# Tuning a minibinder against a DUF2190 family protein

The target is a DUF2190 family protein from Candidatus Hydrogenedentes.

Target sequence: MSQMSPAYTLTQRASGPVAAERFVTPSGEVCGEGAHPLGVAASAAAPGALFPVTVHGTAVVVSGAAVDANVAVSSDGEGRAVTATDGAVAGLSRQAATEAGQRIEVLLILGASAPEPDPEPEPDPEPDPDPDPDPDPDPDPDPEP

Starting binder: SSEEEELRQEILYNAAFYMLYIYLETLAEGGSEEEAEKAAKEAALEAGFTEEQIEEAMELAENDPQIQQIKKEQEKYFFSS

Co-folded model of the target and the binder:
Amino acid sequence: MSQMSPAYTLTQRASGPVAAERFVTPSGEVCGEGAHPLGVAASAAAPGALFPVTVHGTAVVVSGAAVDANVAVSSDGEGRAVTATDGAVAGLSRQAATEAGQRIEVLLILGASAPEPDPEPEPDPEPDPDPDPDPDPDPDPDPEP
Amino acid sequence: SSEEEELRQEILYNAAFYMLYIYLETLAEGGSEEEAEKAAKEAALEAGFTEEQIEEAMELAENDPQIQQIKKEQEKYFFSS
């Protein structure tokens, strides 16, 4: 079975014209360059029309440029998938595109915005908590009577 | 109508997923959970959701097992190396 939930689709109302298979905002608009999308329009919509938006799982997105497979992608100015650099990451490409205008599957991975950081240096070992002091030995034995 | 109620619920789901996305993005950038929650709420306000919708969406997400499962799946991409 799939390693993740099936694609999850919500209904959204278009606030402006929406082309199919573009990243969209929570306001029902095609997503702008580097902006954080809500998901991908599964169909086109005229302003005021309802349309399905895929918000989890895989979705088909139109490429905005050449894109390698298995790289982070973000939205360009027309809601198309481009290799992410400094924009909000919308997902991971599952197919390569050789040029703009190709339909590629994108795994919607929310919050994968940073380049993979270098492994952080090991933190300096934190000092161990001070050990409890050893119990003191008993004071001198009973004084002589 | 029931259609209007369903659309009202869809608005709450839209807010919940958008906030989840900003929350996870903020964590991935090194923010704390508190910073991530604040960023998510602020982003939802800027996107046009009302404070009431945000509160209802947060409660909806907490009580929706499918959303909770999706959150756990998404977290695996950032917290399992």

Every structure here is computed, so each effect on binding is a prediction and not a measurement.

1. The starting binder, our initial parent sequence, takes two swaps: L to F at position 7 and Y to W at position 18. Both sit in helix 1, where L7 touches target L50 and Y18 rests on target P26, H36 and L38. The mutant's predicted affinity comes out ahead, and it becomes the parent sequence. F7 now also reaches target T11, Q12 and R13, while W18 adds P37. The larger side chains probably cover more surface, though neither can be credited alone.

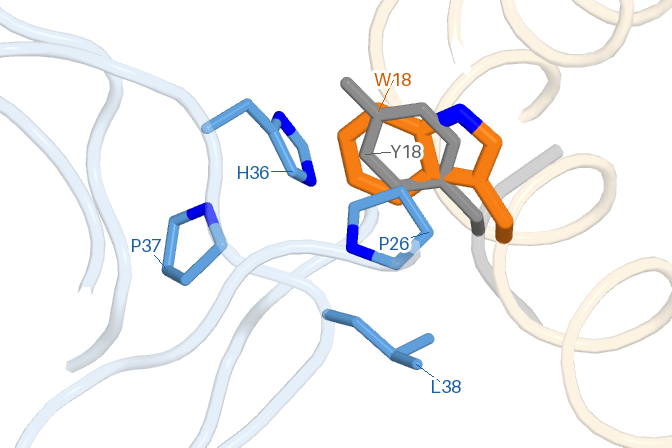
Y to W at position 18, with the old side chain gray, the new one orange, and target P26, H36, P37 and L38 blue. In every panel, a dashed line is a polar contact in that particular model; the text follows the consensus of the predictions, so the two can differ.

2. This mutant has F to M at position 49, in a loop against target P26, and I to E at position 70, in helix 4 against target Y8 and H56. By the model's account, the pair likely diminishes binding greatly, so the parent stays. No reliable bound structure emerges. One plausible cost is burying a charge where isoleucine met the target's rings.

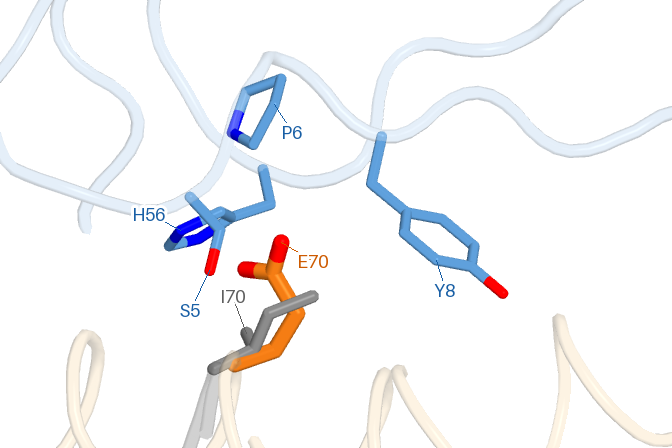
I to E at position 70, overlaid on the parent's pose near target Y8 and H56.

3. Next come F to R at position 17 and E to I at position 73. F17 lies on target Y8, L10 and V55, while E73 hydrogen-bonds to target S5 and H56. Given these swaps, the binder is expected to bind far worse. The model cannot place it with confidence, but arginine seems ill suited to a greasy patch, and an isoleucine side chain cannot form hydrogen bonds.

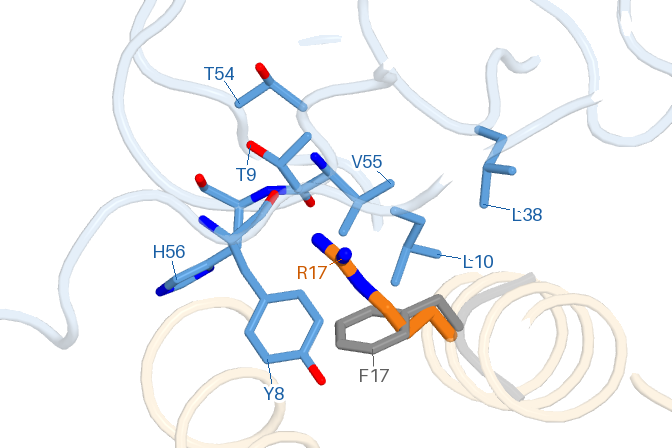
F to R at position 17, overlaid on the parent's pose near target Y8, L10 and V55.

4. W to Y at position 18 accompanies I to M at position 70. W18 covers target P26, H36, P37 and L38, and I70 meets target Y8 and H56. Built from the parent sequence, this mutant is predicted to be much the weaker binder. Its placement is uncertain. Since the starting interface accommodates Y18, suspicion leans toward the flexible methionine, although both swaps may contribute.

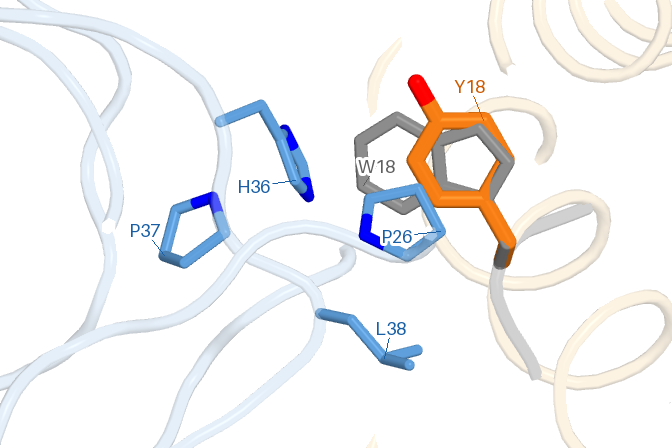
W to Y at position 18, overlaid on the parent's pose near target P26, H36 and L38.

5. Helix 4 takes I to V at position 70, beside target Y8 and H56, and E to L at position 73, beside target M4, S5 and H56. Computed binding deteriorates sharply, with no dependable complex to inspect. Valine may be too short to fill the space, and leucine gives up glutamate's hydrogen bonds.

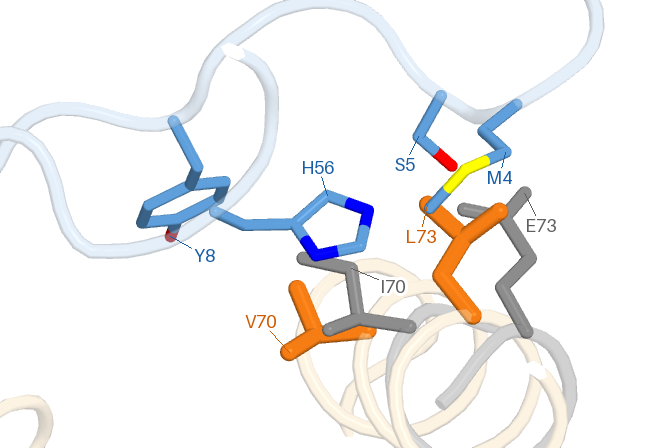
I to V at position 70 and E to L at position 73, overlaid on the parent's pose near target M4, S5, Y8 and H56.

6. F to W at position 17 enlarges the ring on target Y8, L10 and V55, while E to D at position 73 shortens the acid bonded to target S5 and H56. Against the parent, predicted affinity comes out far behind. W17 adds target H56 and L110, but D73 holds no lasting contact, and binder Q74 loses its bond to the target L108 backbone. The extra ring contacts apparently cannot make up for the disrupted polar network.

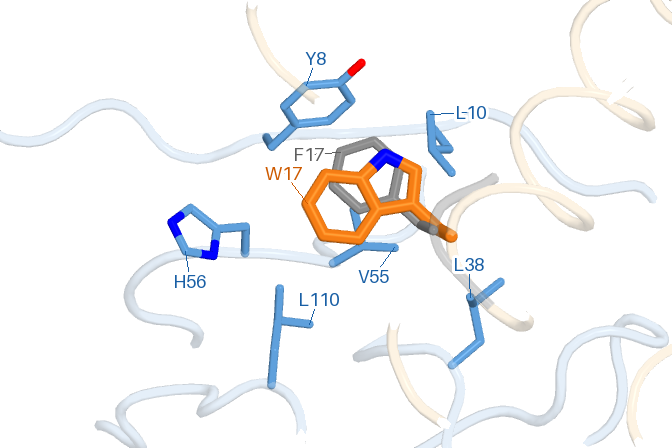
F to W at position 17 among target Y8, L10, V55, H56 and L110.

7. The swaps are E to A at position 10 and Y to F at position 77. E10 hydrogen-bonds to the target T11 backbone, and Y77 leans on target M4, L107 and I109. The model suggests that they diminish binding. F77 keeps the same partners, whereas A10 touches T11 without the bond. That loss may explain the result, along with binder Y21, L24 and E25 losing contacts with target G111.

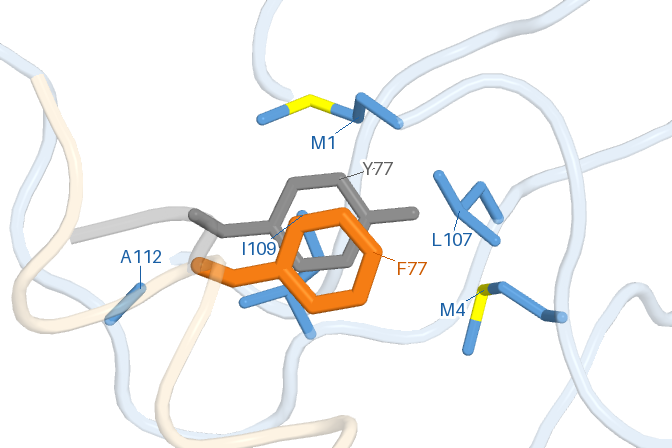
Y to F at position 77 beside target M4, L107 and I109.

8. This mutant combines Y to F at position 21, A to Y at position 28 and F to Q at position 78. Y21 bonds to the target V55 backbone, A28 only grazes target A112 and S113, and F78 touches A112. So changed, the binder is predicted to bind better, and it becomes the parent sequence. F21 loses the bond but gains target L38, Y28 settles on A112 and S113, and Q78 bonds to the target G111 backbone. A fuller grip on this target loop plausibly outweighs the missing hydroxyl.

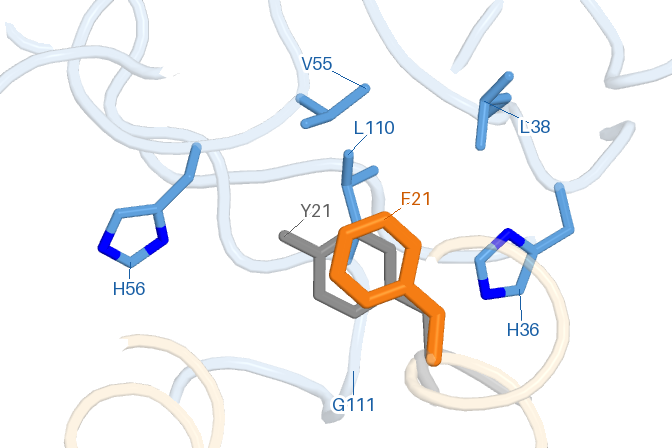
Y to F at position 21 near target L38, V55, L110 and G111.

9. F to R at position 7 comes with E to R at position 25 and F to E at position 49. F7 spans target T11 to R13 and L50, E25 shares a backbone bond with target G111, and F49 touches target P26. In the model, this is by far the weaker binder. R25 lies against target H36 and G111, but R7 sits near the positive target R13, and E49 disengages. Repulsion and lost hydrophobic contact are likely causes.

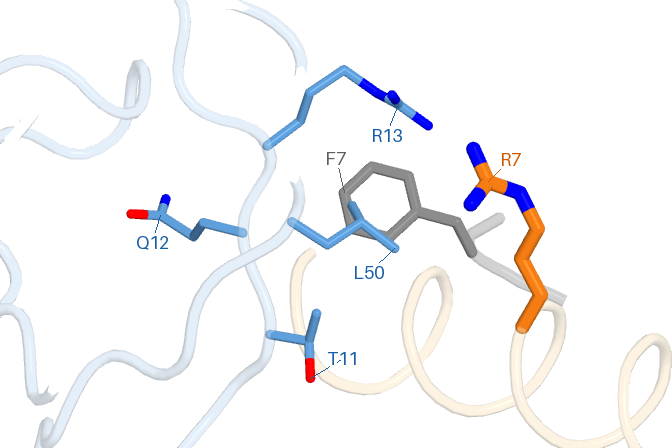
F to R at position 7 beside target T11, Q12, R13 and L50.

10. Two amides change: N to H at position 14, which bonds to the target T11 backbone, and Q to F at position 66, which touches target Y8. Predicted binding deteriorates greatly. The structure is too uncertain to show why, though histidine may not reproduce asparagine's fit against the target strand.

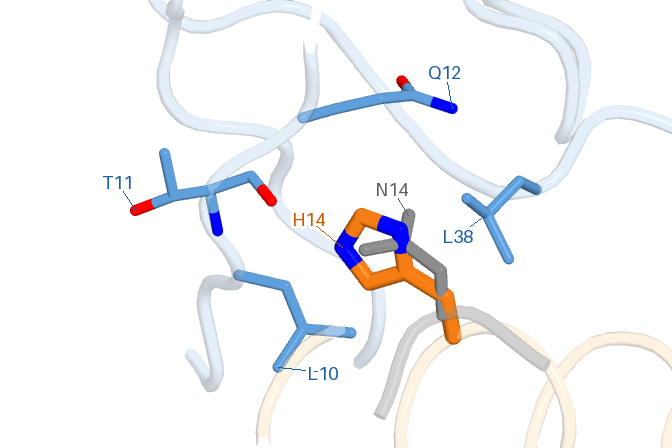
N to H at position 14 near target L10, T11, Q12 and L38.

11. Here the swaps are E to I at position 10, W to Y at position 18 and Q to F at position 78. E10 and Q78 bond to the target backbone at T11 and G111 respectively, and W18 covers target P26, H36 and L38. Modelled affinity falls far behind the parent's. The binder shifts, none of the new residues keeps a steady contact, and binder F7 loses most of its partners. Altering several anchors together probably unseats it.

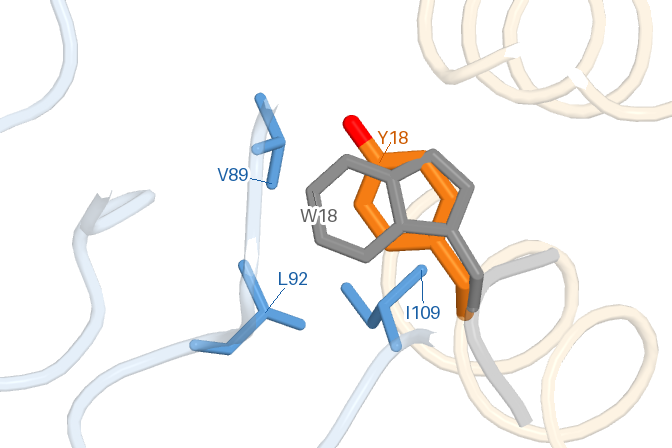
W to Y at position 18, with the parent overlaid on the mutant's pose and target V89, L92 and I109 drawn.

12. F to W at position 7 and I to F at position 70 both add bulk, the former against target T11 to R13 and L50, the latter against target Y8 and H56. According to the model, they likely cut binding severely. No trustworthy arrangement is found, so crowding at either site is only a guess.

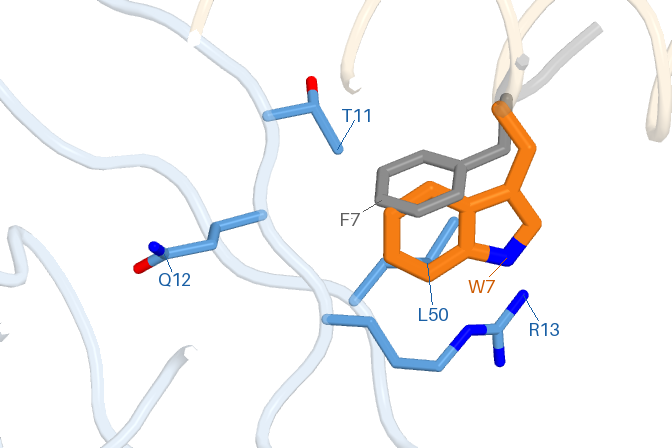
F to W at position 7, overlaid on the parent's pose near target T11, Q12, R13 and L50.

13. This mutant carries E to K at position 25 and Q to K at position 74. E25 bonds through its backbone to target G111, while Q74 bonds to target H56 and the L108 backbone. With these swaps, the binder is expected to bind about as well, and the parent is kept. K25 merely brushes the target, but K74 preserves both bonds and adds one to the target V55 backbone. Lysine seems able to stand in as a hydrogen-bond donor, although opposing effects could be cancelling.

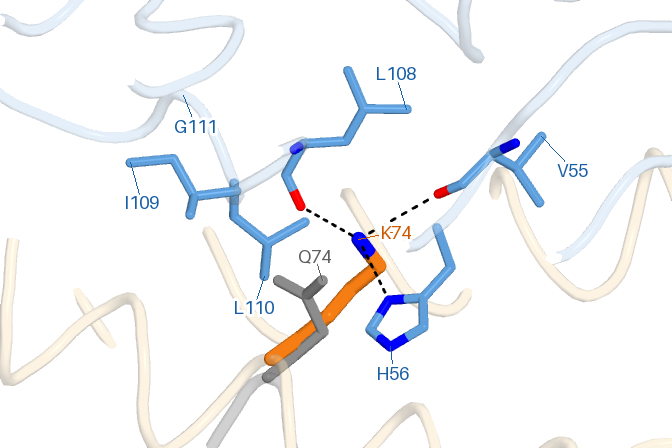
Q to K at position 74 among target V55, H56, L108 and L110.

14. F to Y at position 7 is paired with Q to L at position 74. F7 lies across target T11 to R13 and L50, and Q74 bonds to target H56 and L108. The resulting mutant is predicted to be a much weaker binder, with no convincing placement. Leucine's inability to make those side-chain bonds is a reasonable explanation, but the added hydroxyl at position 7 could also matter.

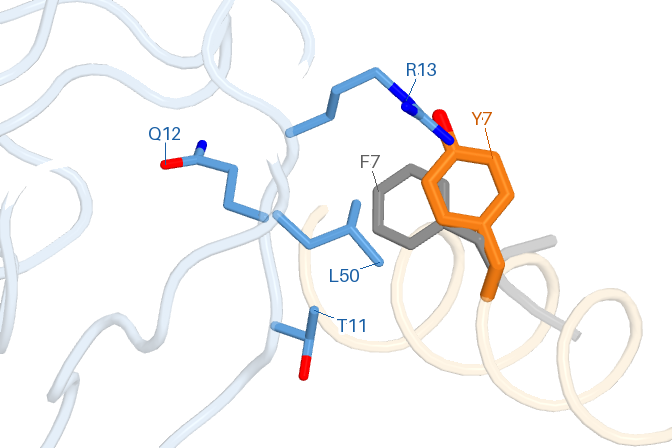
F to Y at position 7, overlaid on the parent's pose near target T11, Q12, R13 and L50.

15. The swaps are L to I at position 24, Q to F at position 66 and E to Q at position 73. L24 touches target G111, Q66 touches target Y8, and E73 bonds to target S5 and H56. Computed binding deteriorates steeply. The binder moves, leaving F66 on Y8 and H56 but I24 and Q73 without stable partners. Glutamate's charge may matter, though F66 also appears in mutant 10 and is equally suspect.

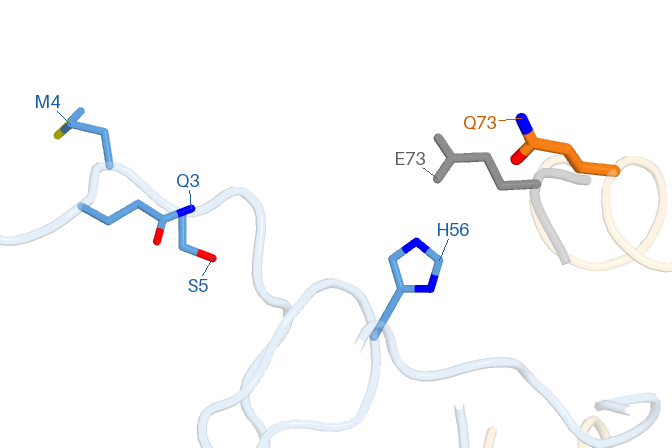
E to Q at position 73, with target Q3, M4, S5 and H56.

16. F to Y at position 21 joins Q to I at position 78. F21 sits on target L38, V55, L110 and G111, while Q78 bonds to the G111 backbone and touches target A112. Predicted affinity comes out ahead, making this the parent sequence. Y21 regains its bond to the V55 backbone, I78 nestles against target I109 and G111, and binder E29 gains a bond to target S113. The restored hydroxyl and the hydrophobic contact may both help.

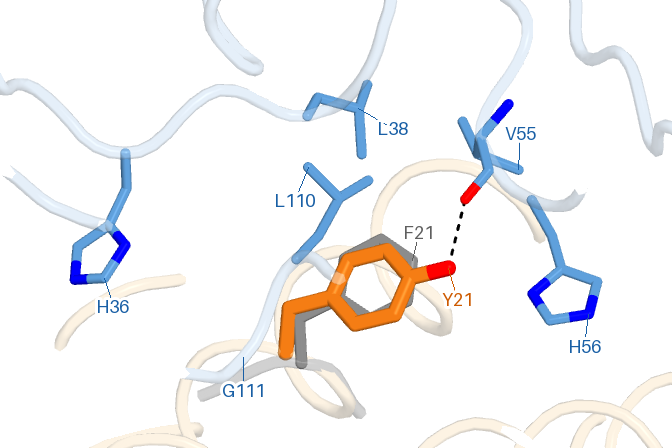
F to Y at position 21 near target L38, V55, L110 and G111.

17. This mutant has F to M at position 17, Y to P at position 28 and E to D at position 73. F17 covers target Y8, L10 and V55, Y28 rests on target A112 and S113, and E73 bonds to target S5 and H56. The model indicates greatly diminished binding and offers no reliable complex. Proline may distort helix 1, methionine lacks a flat ring, and aspartate may fall short of its partners.

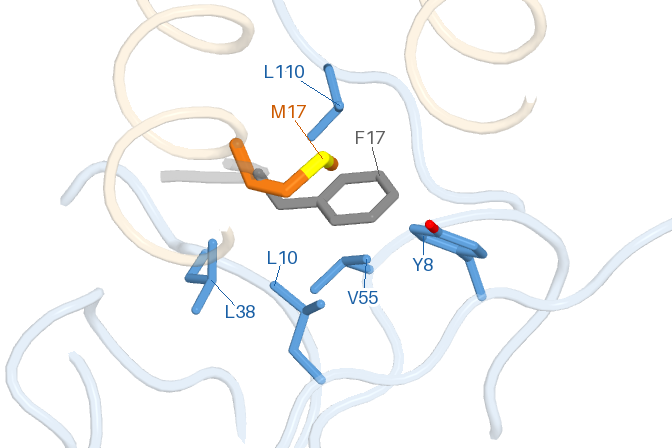
F to M at position 17 near target Y8, L10 and V55.

The best design is mutant 16, which is predicted to bind far better than the start. Its net swaps are L to F at position 7, Y to W at position 18, A to Y at position 28 and F to I at position 78.

Final binder: SSEEEEFRQEILYNAAFWMLYIYLETLYEGGSEEEAEKAAKEAALEAGFTEEQIEEAMELAENDPQIQQIKKEQEKYIFSS

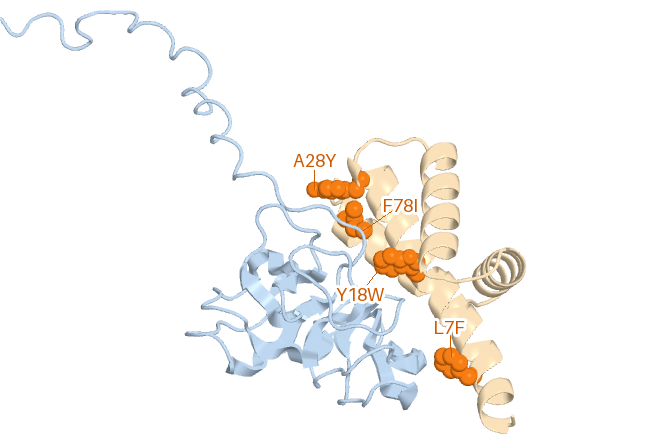
The final complex, with the target pale blue, the binder pale orange and side chains that differ from the start as orange spheres.

Because every mutant combines swaps, the preferences at single positions are inferences. Along binder helix 1, the predictions favor aromatic side chains: F7 beside target R13 and L50, F17 on target Y8, L10 and V55, W18 on target P26, H36 and L38, and Y28 on target A112 and S113. Position 21 accepts F or Y, with Y adding a bond to the target backbone. They also favor keeping binder E10 and N14 bonded to the target T11 backbone, and F49 on target P26.

In binder helix 4, the predictions favor isoleucine at 70 and 78, glutamate at 73 to reach target S5 and H56, and a long hydrogen-bond donor, Q or K, at 74. They argue against charges at the hydrophobic positions 7, 17, 49 and 70, against reshaping I70 or shortening E73, and against nonpolar replacements for the hydrogen-bonding side chains at 10, 73 and 74.